A phenylalanine on a loop, just ahead of a strand, marked the site on this target, a DUF1491 family protein. Its partner was an 81-residue minibinder. Every verdict on binding came from a prediction about the interface, and the structures too were computed rather than measured.

Target: MSRLKSAIWVAAYLRRCQTEGVFGAVRRRGAEEAGAVFVKVALLDGTAMLYTPAPQSAYDESRPVDRVFAPSPPQPVEERKIEERLQKEISFDPDVWIVETEDKAGRHFLELAKA

Starting binder: MKITLEEFLEIAKEKGLTVEKRGTNYYVAFKLDSSSLEDPTFYYDDALFKAELKDENGQAYDLLAFEYEGKIVFRLRKNYN

Computed backbone of the complex, before any changes:
Amino acid sequence: MSRLKSAIWVAAYLRRCQTEGVFGAVRRRGAEEAGAVFVKVALLDGTAMLYTPAPQSAYDESRPVDRVFAPSPPQPVEERKIEERLQKEISFDPDVWIVETEDKAGRHFLELAKA
Amino acid sequence: MKITLEEFLEIAKEKGLTVEKRGTNYYVAFKLDSSSLEDPTFYYDDALFKAELKDENGQAYDLLAFEYEGKIVFRLRKNYN
């Protein structure tokens, strides 16, 4: 499936966050072309959401969407748990990108998988 | 580096830097153009240097320094490892 290089997608995503007044950073660079992208949204109360790549079955074939995400877990949890999860993801696939943003309201600007 | 987070922040303020707390993290920069602090794009791999500080309770923070539009920006991020 052809889509934006991961590096380009991440840069565009961070620019969107900047435009909306949401702080974001690349915590870890992954593979430039096709590294999977994980997005952590810190809620600034010690908890965070983690948005993980959605499985291919969650993509709508008739709709040209570059990347689709799912919250995993579906609710905010302590940041320590998110960071532990991210270390496991990195161990499994060292090509992954980790993007972290901060927003009290949990705004993420991501395309989410439909149930 | 043997100073605490609180000492770093106090020294920064004494030197005329702006200190902004965003949740558990701190953003520290020269107060020459407050618009330059608005939302710099950070790539952690591009940091000029990294160090570790601890607060008075022993909580570790990563101190990261970046250059953004000709200015030095510091970010302190709670270390969960």
């Amino acid at each position: 499936m052809s889509r934006l290089k991961s590096a380009i997608w991440v840069a565009a995503y961070l620019r969107r966050c900047q435009t909306e007044g949401v702080f974001g950073a690349v915590r870890r660079r992954g593979a430039e072309e096709a590294g999977a992208v994980f997005v952590k949204v810190a809620l600034l109360d010690g908890t965070a959401m983690l948005y993980t790549p959605a499985p291919q079955s969650a993509y709508d074939e008739s709709r040209p969407v570059d990347r689709v995400f799912a919250p995993s877990p579906p609710q905010p949890v302590e940041e320590r748990k998110i960071e532990e999860r991210l270390q496991k993801e990195i161990s499994f696939d060292p090509d992954v990108w980790i993007v972290e943003t901060e927003d009290k309201a949990g705004r993420h600007f991501l395309e989410l998988a439909k149930a | 580096m043997k100073i605490t987070l609180e000492e770093f922040l106090e020294i920064a303020k004494e030197k005329g830097l702006t200190v902004e707390k965003r949740g558990t993290n701190y953003y520290v920069a020269f107060k020459l153009d407050s618009s330059s602090l608005e939302d710099p794009t950070f790539y952690y791999d591009d940091a000029l240097f990294k160090a570790e500080l601890k607060d008075e309770n022993g909580q570790a923070y990563d101190l990261l320094a970046f250059e953004y539009e000709g200015k030095i920006v510091f970010r302190l991020r709670k270390n969960y490892n």

At the start, that phenylalanine, target Phe23, was flanked by binder Tyr27, Phe42 and Arg75, while binder Phe42 and Tyr44 formed backbone hydrogen bonds with target Val26. Each trial mutated the incumbent, the best binder so far, and was judged against it.

## Trial 1: Tyr44

With p.Tyr44Pro, predicted binding was far weaker. This binder loop tyrosine had rested against target Ala25 and Arg27 while pairing with the Val26 backbone. The variant could not be placed reliably. Proline lacks an amide hydrogen and restricts the backbone, so it may have disrupted the pairing as well as removing the aromatic ring.

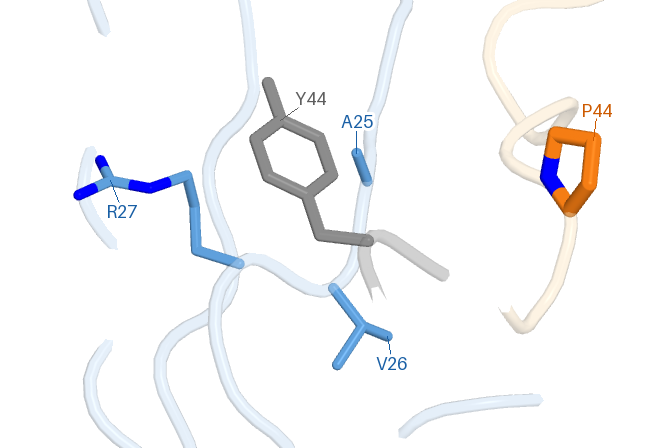
The p.Tyr44Pro variant is overlaid on the incumbent, with the old side chain gray, the new one orange and target Ala25, Val26 and Arg27 blue. Throughout, dashed lines are the polar contacts of just the one model drawn; only those that persist from model to model count as bonds in the text.

## Trial 2: Gly23 and Tyr44

The pair p.Gly23Ser + p.Tyr44Phe was far less likely to bind, by the model. Binder Gly23, in a loop, had only grazed target Leu44. Serine added a side chain there, while phenylalanine kept the ring at position 44 without its hydroxyl. No dependable complex emerged, and the two effects could not be separated.

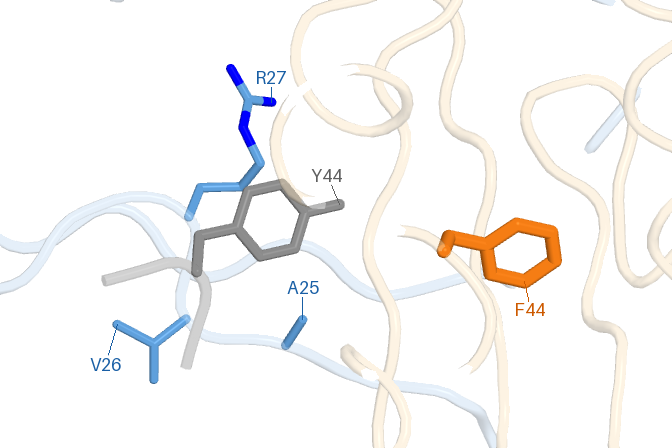
An overlay on the incumbent shows p.Tyr44Phe beside target Ala25, Val26 and Arg27.

## Trial 3: Phe42 and Arg75

After p.Phe42Gln + p.Arg75Lys, predicted binding was much weaker. Binder Phe42, in a loop, and Arg75, on strand 5, had both touched target Phe23, and the arginine had formed a salt bridge with target Glu102. The variant's placement was uncertain. Lost aromatic packing was a plausible cause, though neither mutation was tested alone.

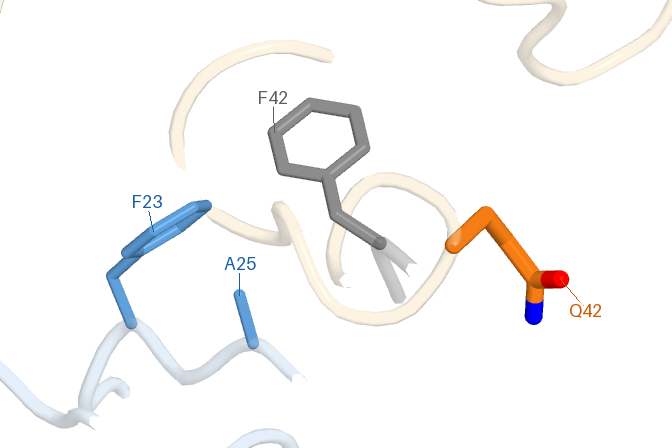
Superimposed on the incumbent, p.Phe42Gln appears with target Phe23 and Ala25.

## Trial 4: Asp39

The mutation p.Asp39Thr made predicted binding far stronger and was carried forward. This loop position kept its backbone hydrogen bond to target Gln18 and now also lay against Gly21, Val22 and Phe23. Uncharged threonine probably suited that nonpolar patch better than a carboxylate. Elsewhere, binder Arg22 gained a salt bridge with target Glu102, while target Gly24 gained contact with binder Thr41 and a backbone hydrogen bond with binder Phe42.

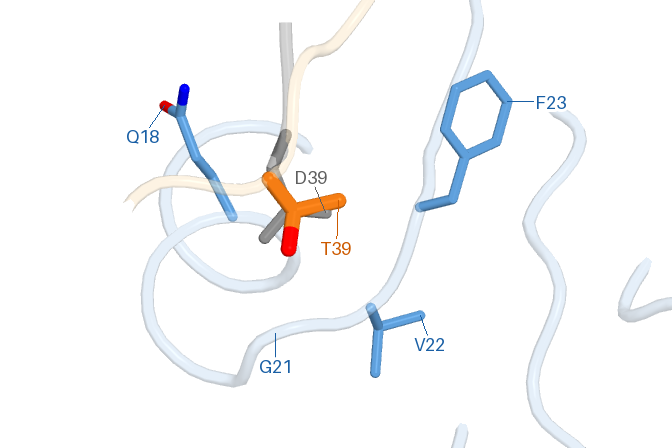
Target Gln18, Gly21, Val22 and Phe23 are drawn around p.Asp39Thr.

## Trial 5: Thr41

With p.Thr41Glu, the design was less likely to bind, by the model. This loop residue exchanged contact with target Gly24 for Leu14, and binder Phe42 lost its backbone bond to target Gly24. A longer, charged side chain beside a leucine may have unsettled the loop.

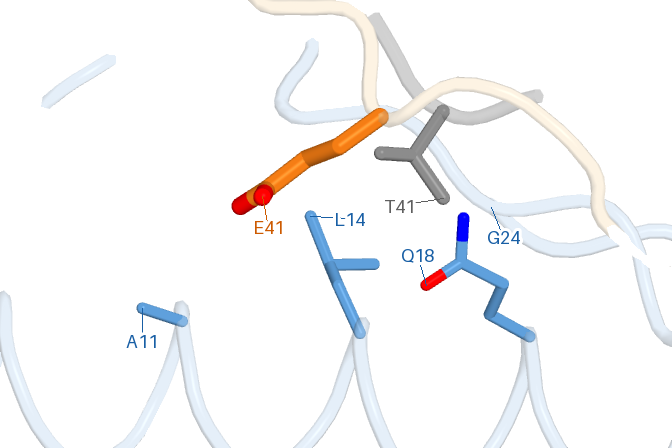
The close-up shows p.Thr41Glu with target Ala11, Leu14, Gln18 and Gly24.

## Trial 6: Tyr27 and Thr41

Combining p.Tyr27Pro + p.Thr41Asp left predicted binding far weaker, with no trustworthy arrangement of the chains. Binder Tyr27, on strand 2, had touched target Phe23 and hydrogen-bonded to Glu102, and binder Thr41 had met target Gly24. Proline could have distorted the strand, aspartate could have brought unwelcome charge to the loop, or both.

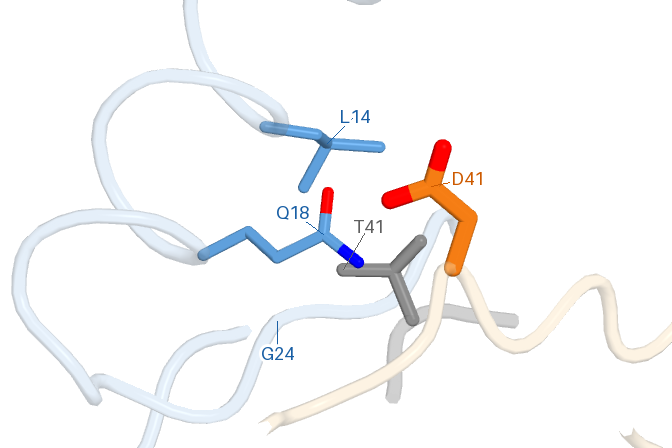
Laid over the incumbent, p.Thr41Asp is shown with target Leu14, Gln18 and Gly24.

## Trial 7: Thr24 and Arg75

The variant p.Thr24Ser + p.Arg75Phe was more likely to bind, by the model, and became the incumbent. Binder loop position 24 lost its hydrogen bond to target Glu79. Position 75 gave up salt bridges with target Glu100 and Glu102 but stayed against Phe23, and binder Thr41 reached target Leu14. Packing between aromatic rings may have outweighed the polar losses, but the gain belonged to the pair.

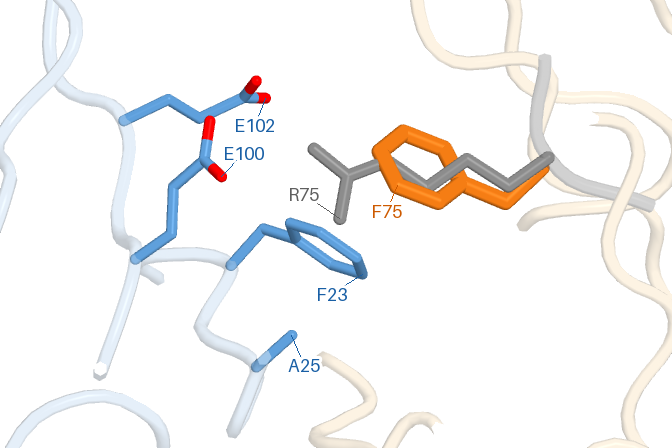
Target Phe23, Ala25, Glu100 and Glu102 accompany p.Arg75Phe.

## Trial 8: Ser36 and Tyr43

For p.Ser36Gly + p.Tyr43Phe, predicted binding was much weaker. Both loop positions lost ground: residue 36 now only brushed target Thr19, and residue 43 kept target Val26 and Arg29 but left Leu14. Binder Thr39 and Asp45 lost their packing against target Val22 and Arg29, respectively, although binder Leu32 reached target Phe23. Added flexibility or the missing hydroxyl might have been responsible.

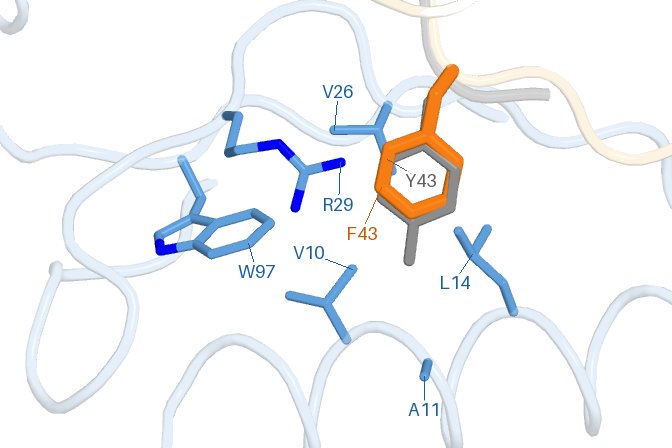
Here p.Tyr43Phe appears among target Val10, Ala11, Leu14, Val26, Arg29 and Trp97.

## Trial 9: Tyr43

The single mutation p.Tyr43Arg made the design far less likely to bind, by the model. Tyrosine had spanned target Leu14, Val26 and Arg29, whereas arginine retained only Val26. A positive charge probably fitted poorly between hydrophobic residues and another arginine.

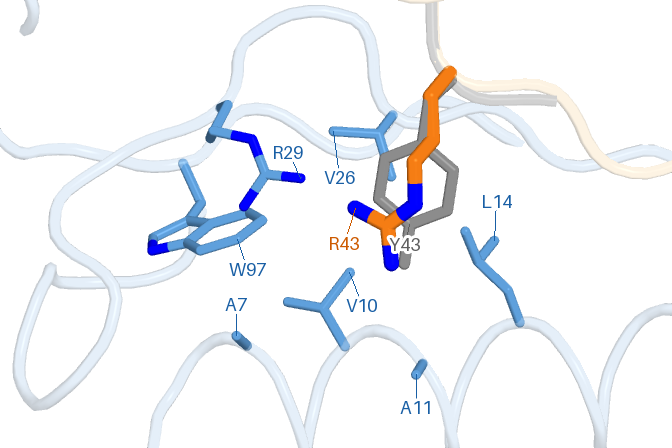
Target Ala7, Val10, Ala11, Leu14, Val26, Arg29 and Trp97 frame p.Tyr43Arg.

## Trial 10: Pro40

With p.Pro40Gly, predicted binding was stronger, giving a new incumbent. This loop position traded contact with target Phe23 for a backbone hydrogen bond to Gln18. Binder Thr39 gave up its own bond to target Gln18 and its contacts with Gly21 and Val22. Meanwhile, binder Leu37 met target Phe23, binder Glu38 met target Gly21, and binder Ser24 hydrogen-bonded to target Glu79. Glycine's freer backbone apparently let the loop settle differently.

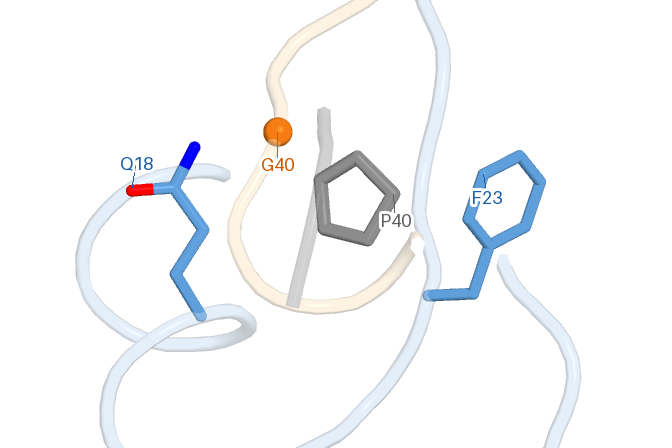
The view shows p.Pro40Gly beside target Gln18 and Phe23.

## Trial 11: Glu38

Introducing p.Glu38Val made predicted binding far weaker. The loop glutamate had lain along target Gly21, Val22 and Phe23. Shorter, branched valine may have lacked the reach or strained the loop, but without a reliable complex, the contacts offered no explanation.

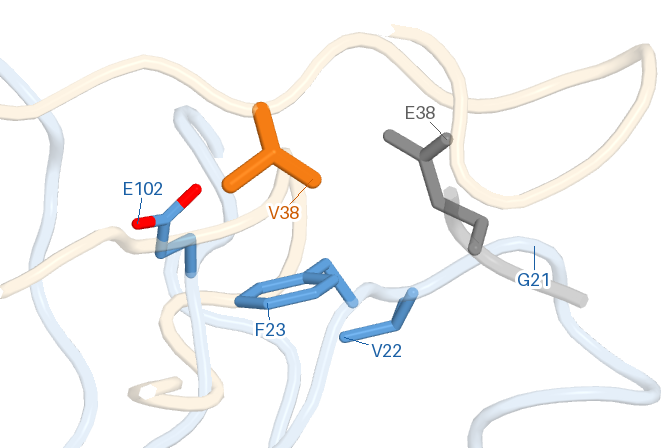
An overlay on the incumbent places p.Glu38Val near target Gly21, Val22, Phe23 and Glu102.

## Trial 12: Gly23

A binder carrying p.Gly23Val was much less likely to bind, by the model. Valine pressed against target Leu44, which glycine had scarcely reached, and binder Asn25 and Tyr26 gained hydrogen bonds to target Glu79 and Glu100, respectively. However, binder Tyr27 lost its hold on target Phe23 and Glu102. The added bulk seemed to shift this region, creating contacts worth less than those it displaced.

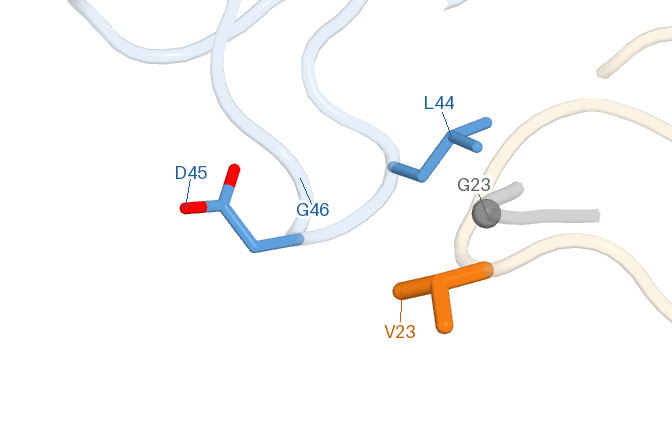
Target Leu44, Asp45 and Gly46 are shown with p.Gly23Val.

## Trial 13: Arg22

Following p.Arg22Lys, predicted binding was weaker. This strand 1 position kept its salt bridge with target Glu102, but its packing moved from that residue to target Leu44. Charge alone seemed insufficient, perhaps because arginine's broad, flat tip covered the glutamate better.

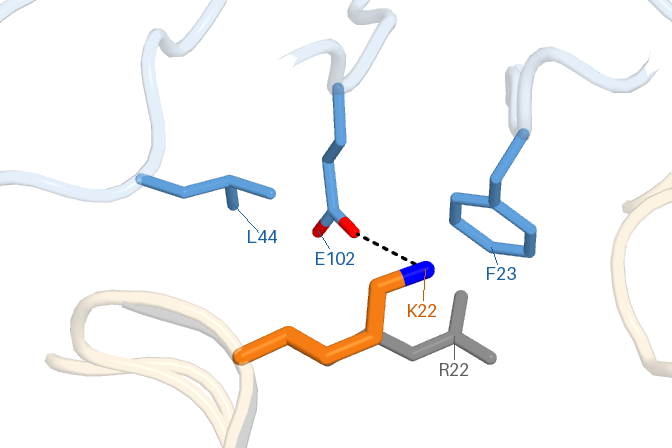
The close-up sets p.Arg22Lys among target Phe23, Leu44 and Glu102.

## Trial 14: Tyr27

The p.Tyr27Glu variant was less likely to bind, by the model. Tyrosine had offered a ring to target Phe23 and a hydrogen bond to Glu102. Glutamate offered neither and put a negative charge near target Glu102, probably causing repulsion. Binder Arg22, Leu37 and Glu38 also lost packing against target Glu102, Phe23 and Val22, respectively.

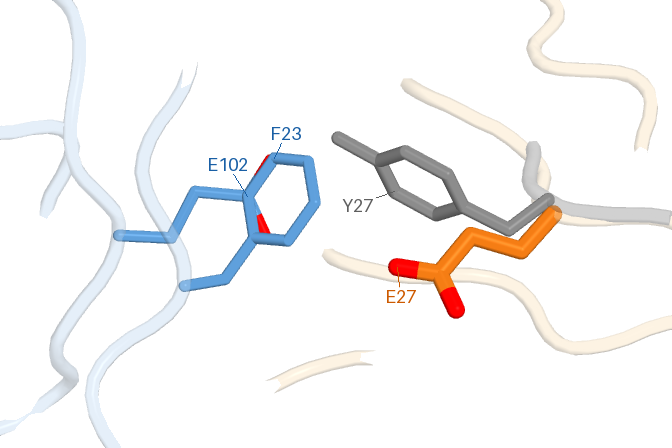
Target Phe23 and Glu102 appear beside p.Tyr27Glu.

## Trial 15: Tyr44 and Asp45

Together, p.Tyr44Ser + p.Asp45Gln gave far weaker predicted binding, and the complex could not be modelled with confidence. Serine removed the ring that had covered target Ala25 and Arg27, while glutamine replaced a loop aspartate that had hydrogen-bonded to the backbone of target Arg29. Either change could have mattered.

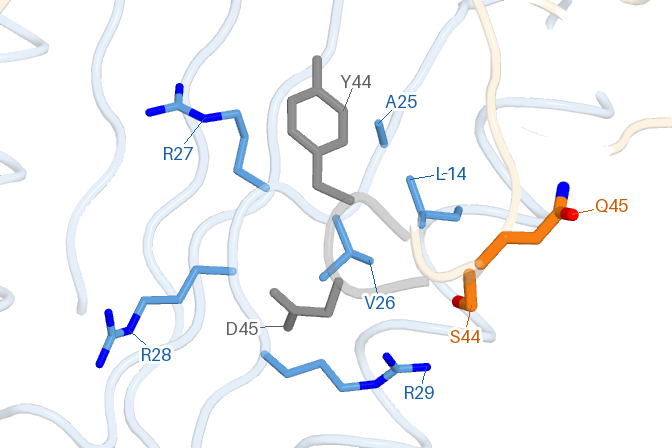
Overlaid on the incumbent, p.Tyr44Ser + p.Asp45Gln is drawn with target Leu14, Ala25, Val26, Arg27, Arg28 and Arg29.

## Trial 16: Phe75

With p.Phe75Ala, the design was far less likely to bind, by the model. Phenylalanine had leaned on target Phe23, whereas alanine made no lasting contact. Among other shifts, the backbone bond to target Gln18 passed from binder Gly40 back to Thr39, and binder Tyr80 lost its hydrogen bond to target Glu79. Position 75 probably needed enough bulk to reach the target's ring.

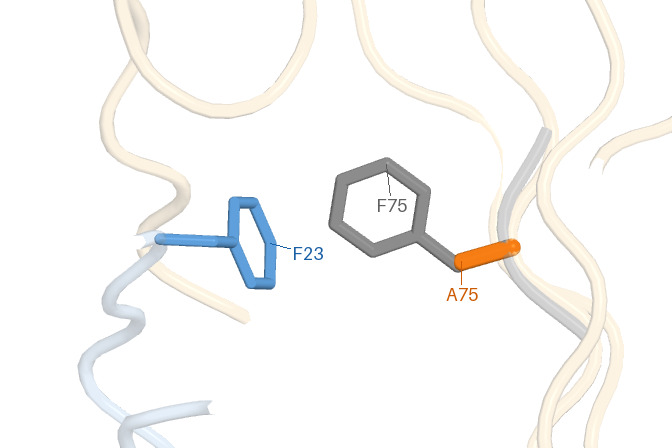
The view shows p.Phe75Ala with target Phe23.

## The resulting binder

The best design was the incumbent from trial 10, carrying p.Thr24Ser + p.Asp39Thr + p.Pro40Gly + p.Arg75Phe. Its predicted binding was far stronger than that of the starting binder, and its interface was modelled with confidence.

Final binder: MKITLEEFLEIAKEKGLTVEKRGSNYYVAFKLDSSSLETGTFYYDDALFKAELKDENGQAYDLLAFEYEGKIVFFLRKNYN

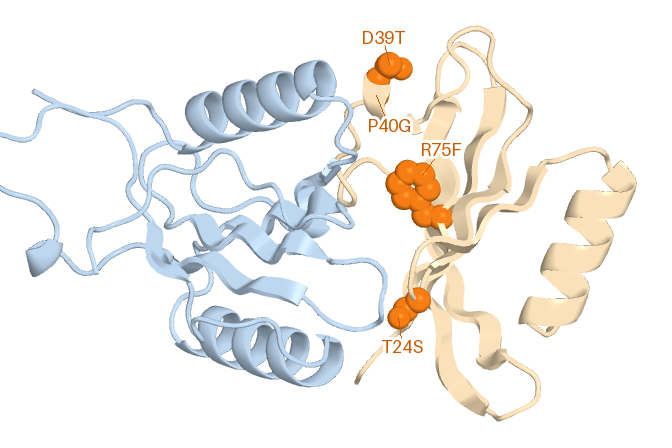
The whole complex shows the target in pale blue and the binder in pale orange, with side chains that differ from the start as orange spheres.

The predictions favored surrounding target Phe23 with large aromatic or hydrophobic side chains, supplied by binder Tyr27, Leu37, Phe42 and Phe75. Beside these, binder Phe42 and Tyr44 paired with the backbone of target Val26, with tyrosine preferred at binder positions 43 and 44. The preceding binder loop fared best with glutamate at 38, uncharged threonine at 39 and 41, and flexible glycine at 40.

Polar contacts completed the site. Target Glu102 was best served by binder Arg22 and Tyr27. Binder Asp45 and Asp46 met target Arg29, binder Arg77 bridged target Glu83 and Glu100, and binder Tyr80 bonded to target Glu79, although no trial isolated their contributions.

The predictions argued against bulk at binder position 23, acids at 27, 39 or 41, valine at 38, arginine at 43, proline in the backbone-pairing segment, and trimming the rings around target Phe23.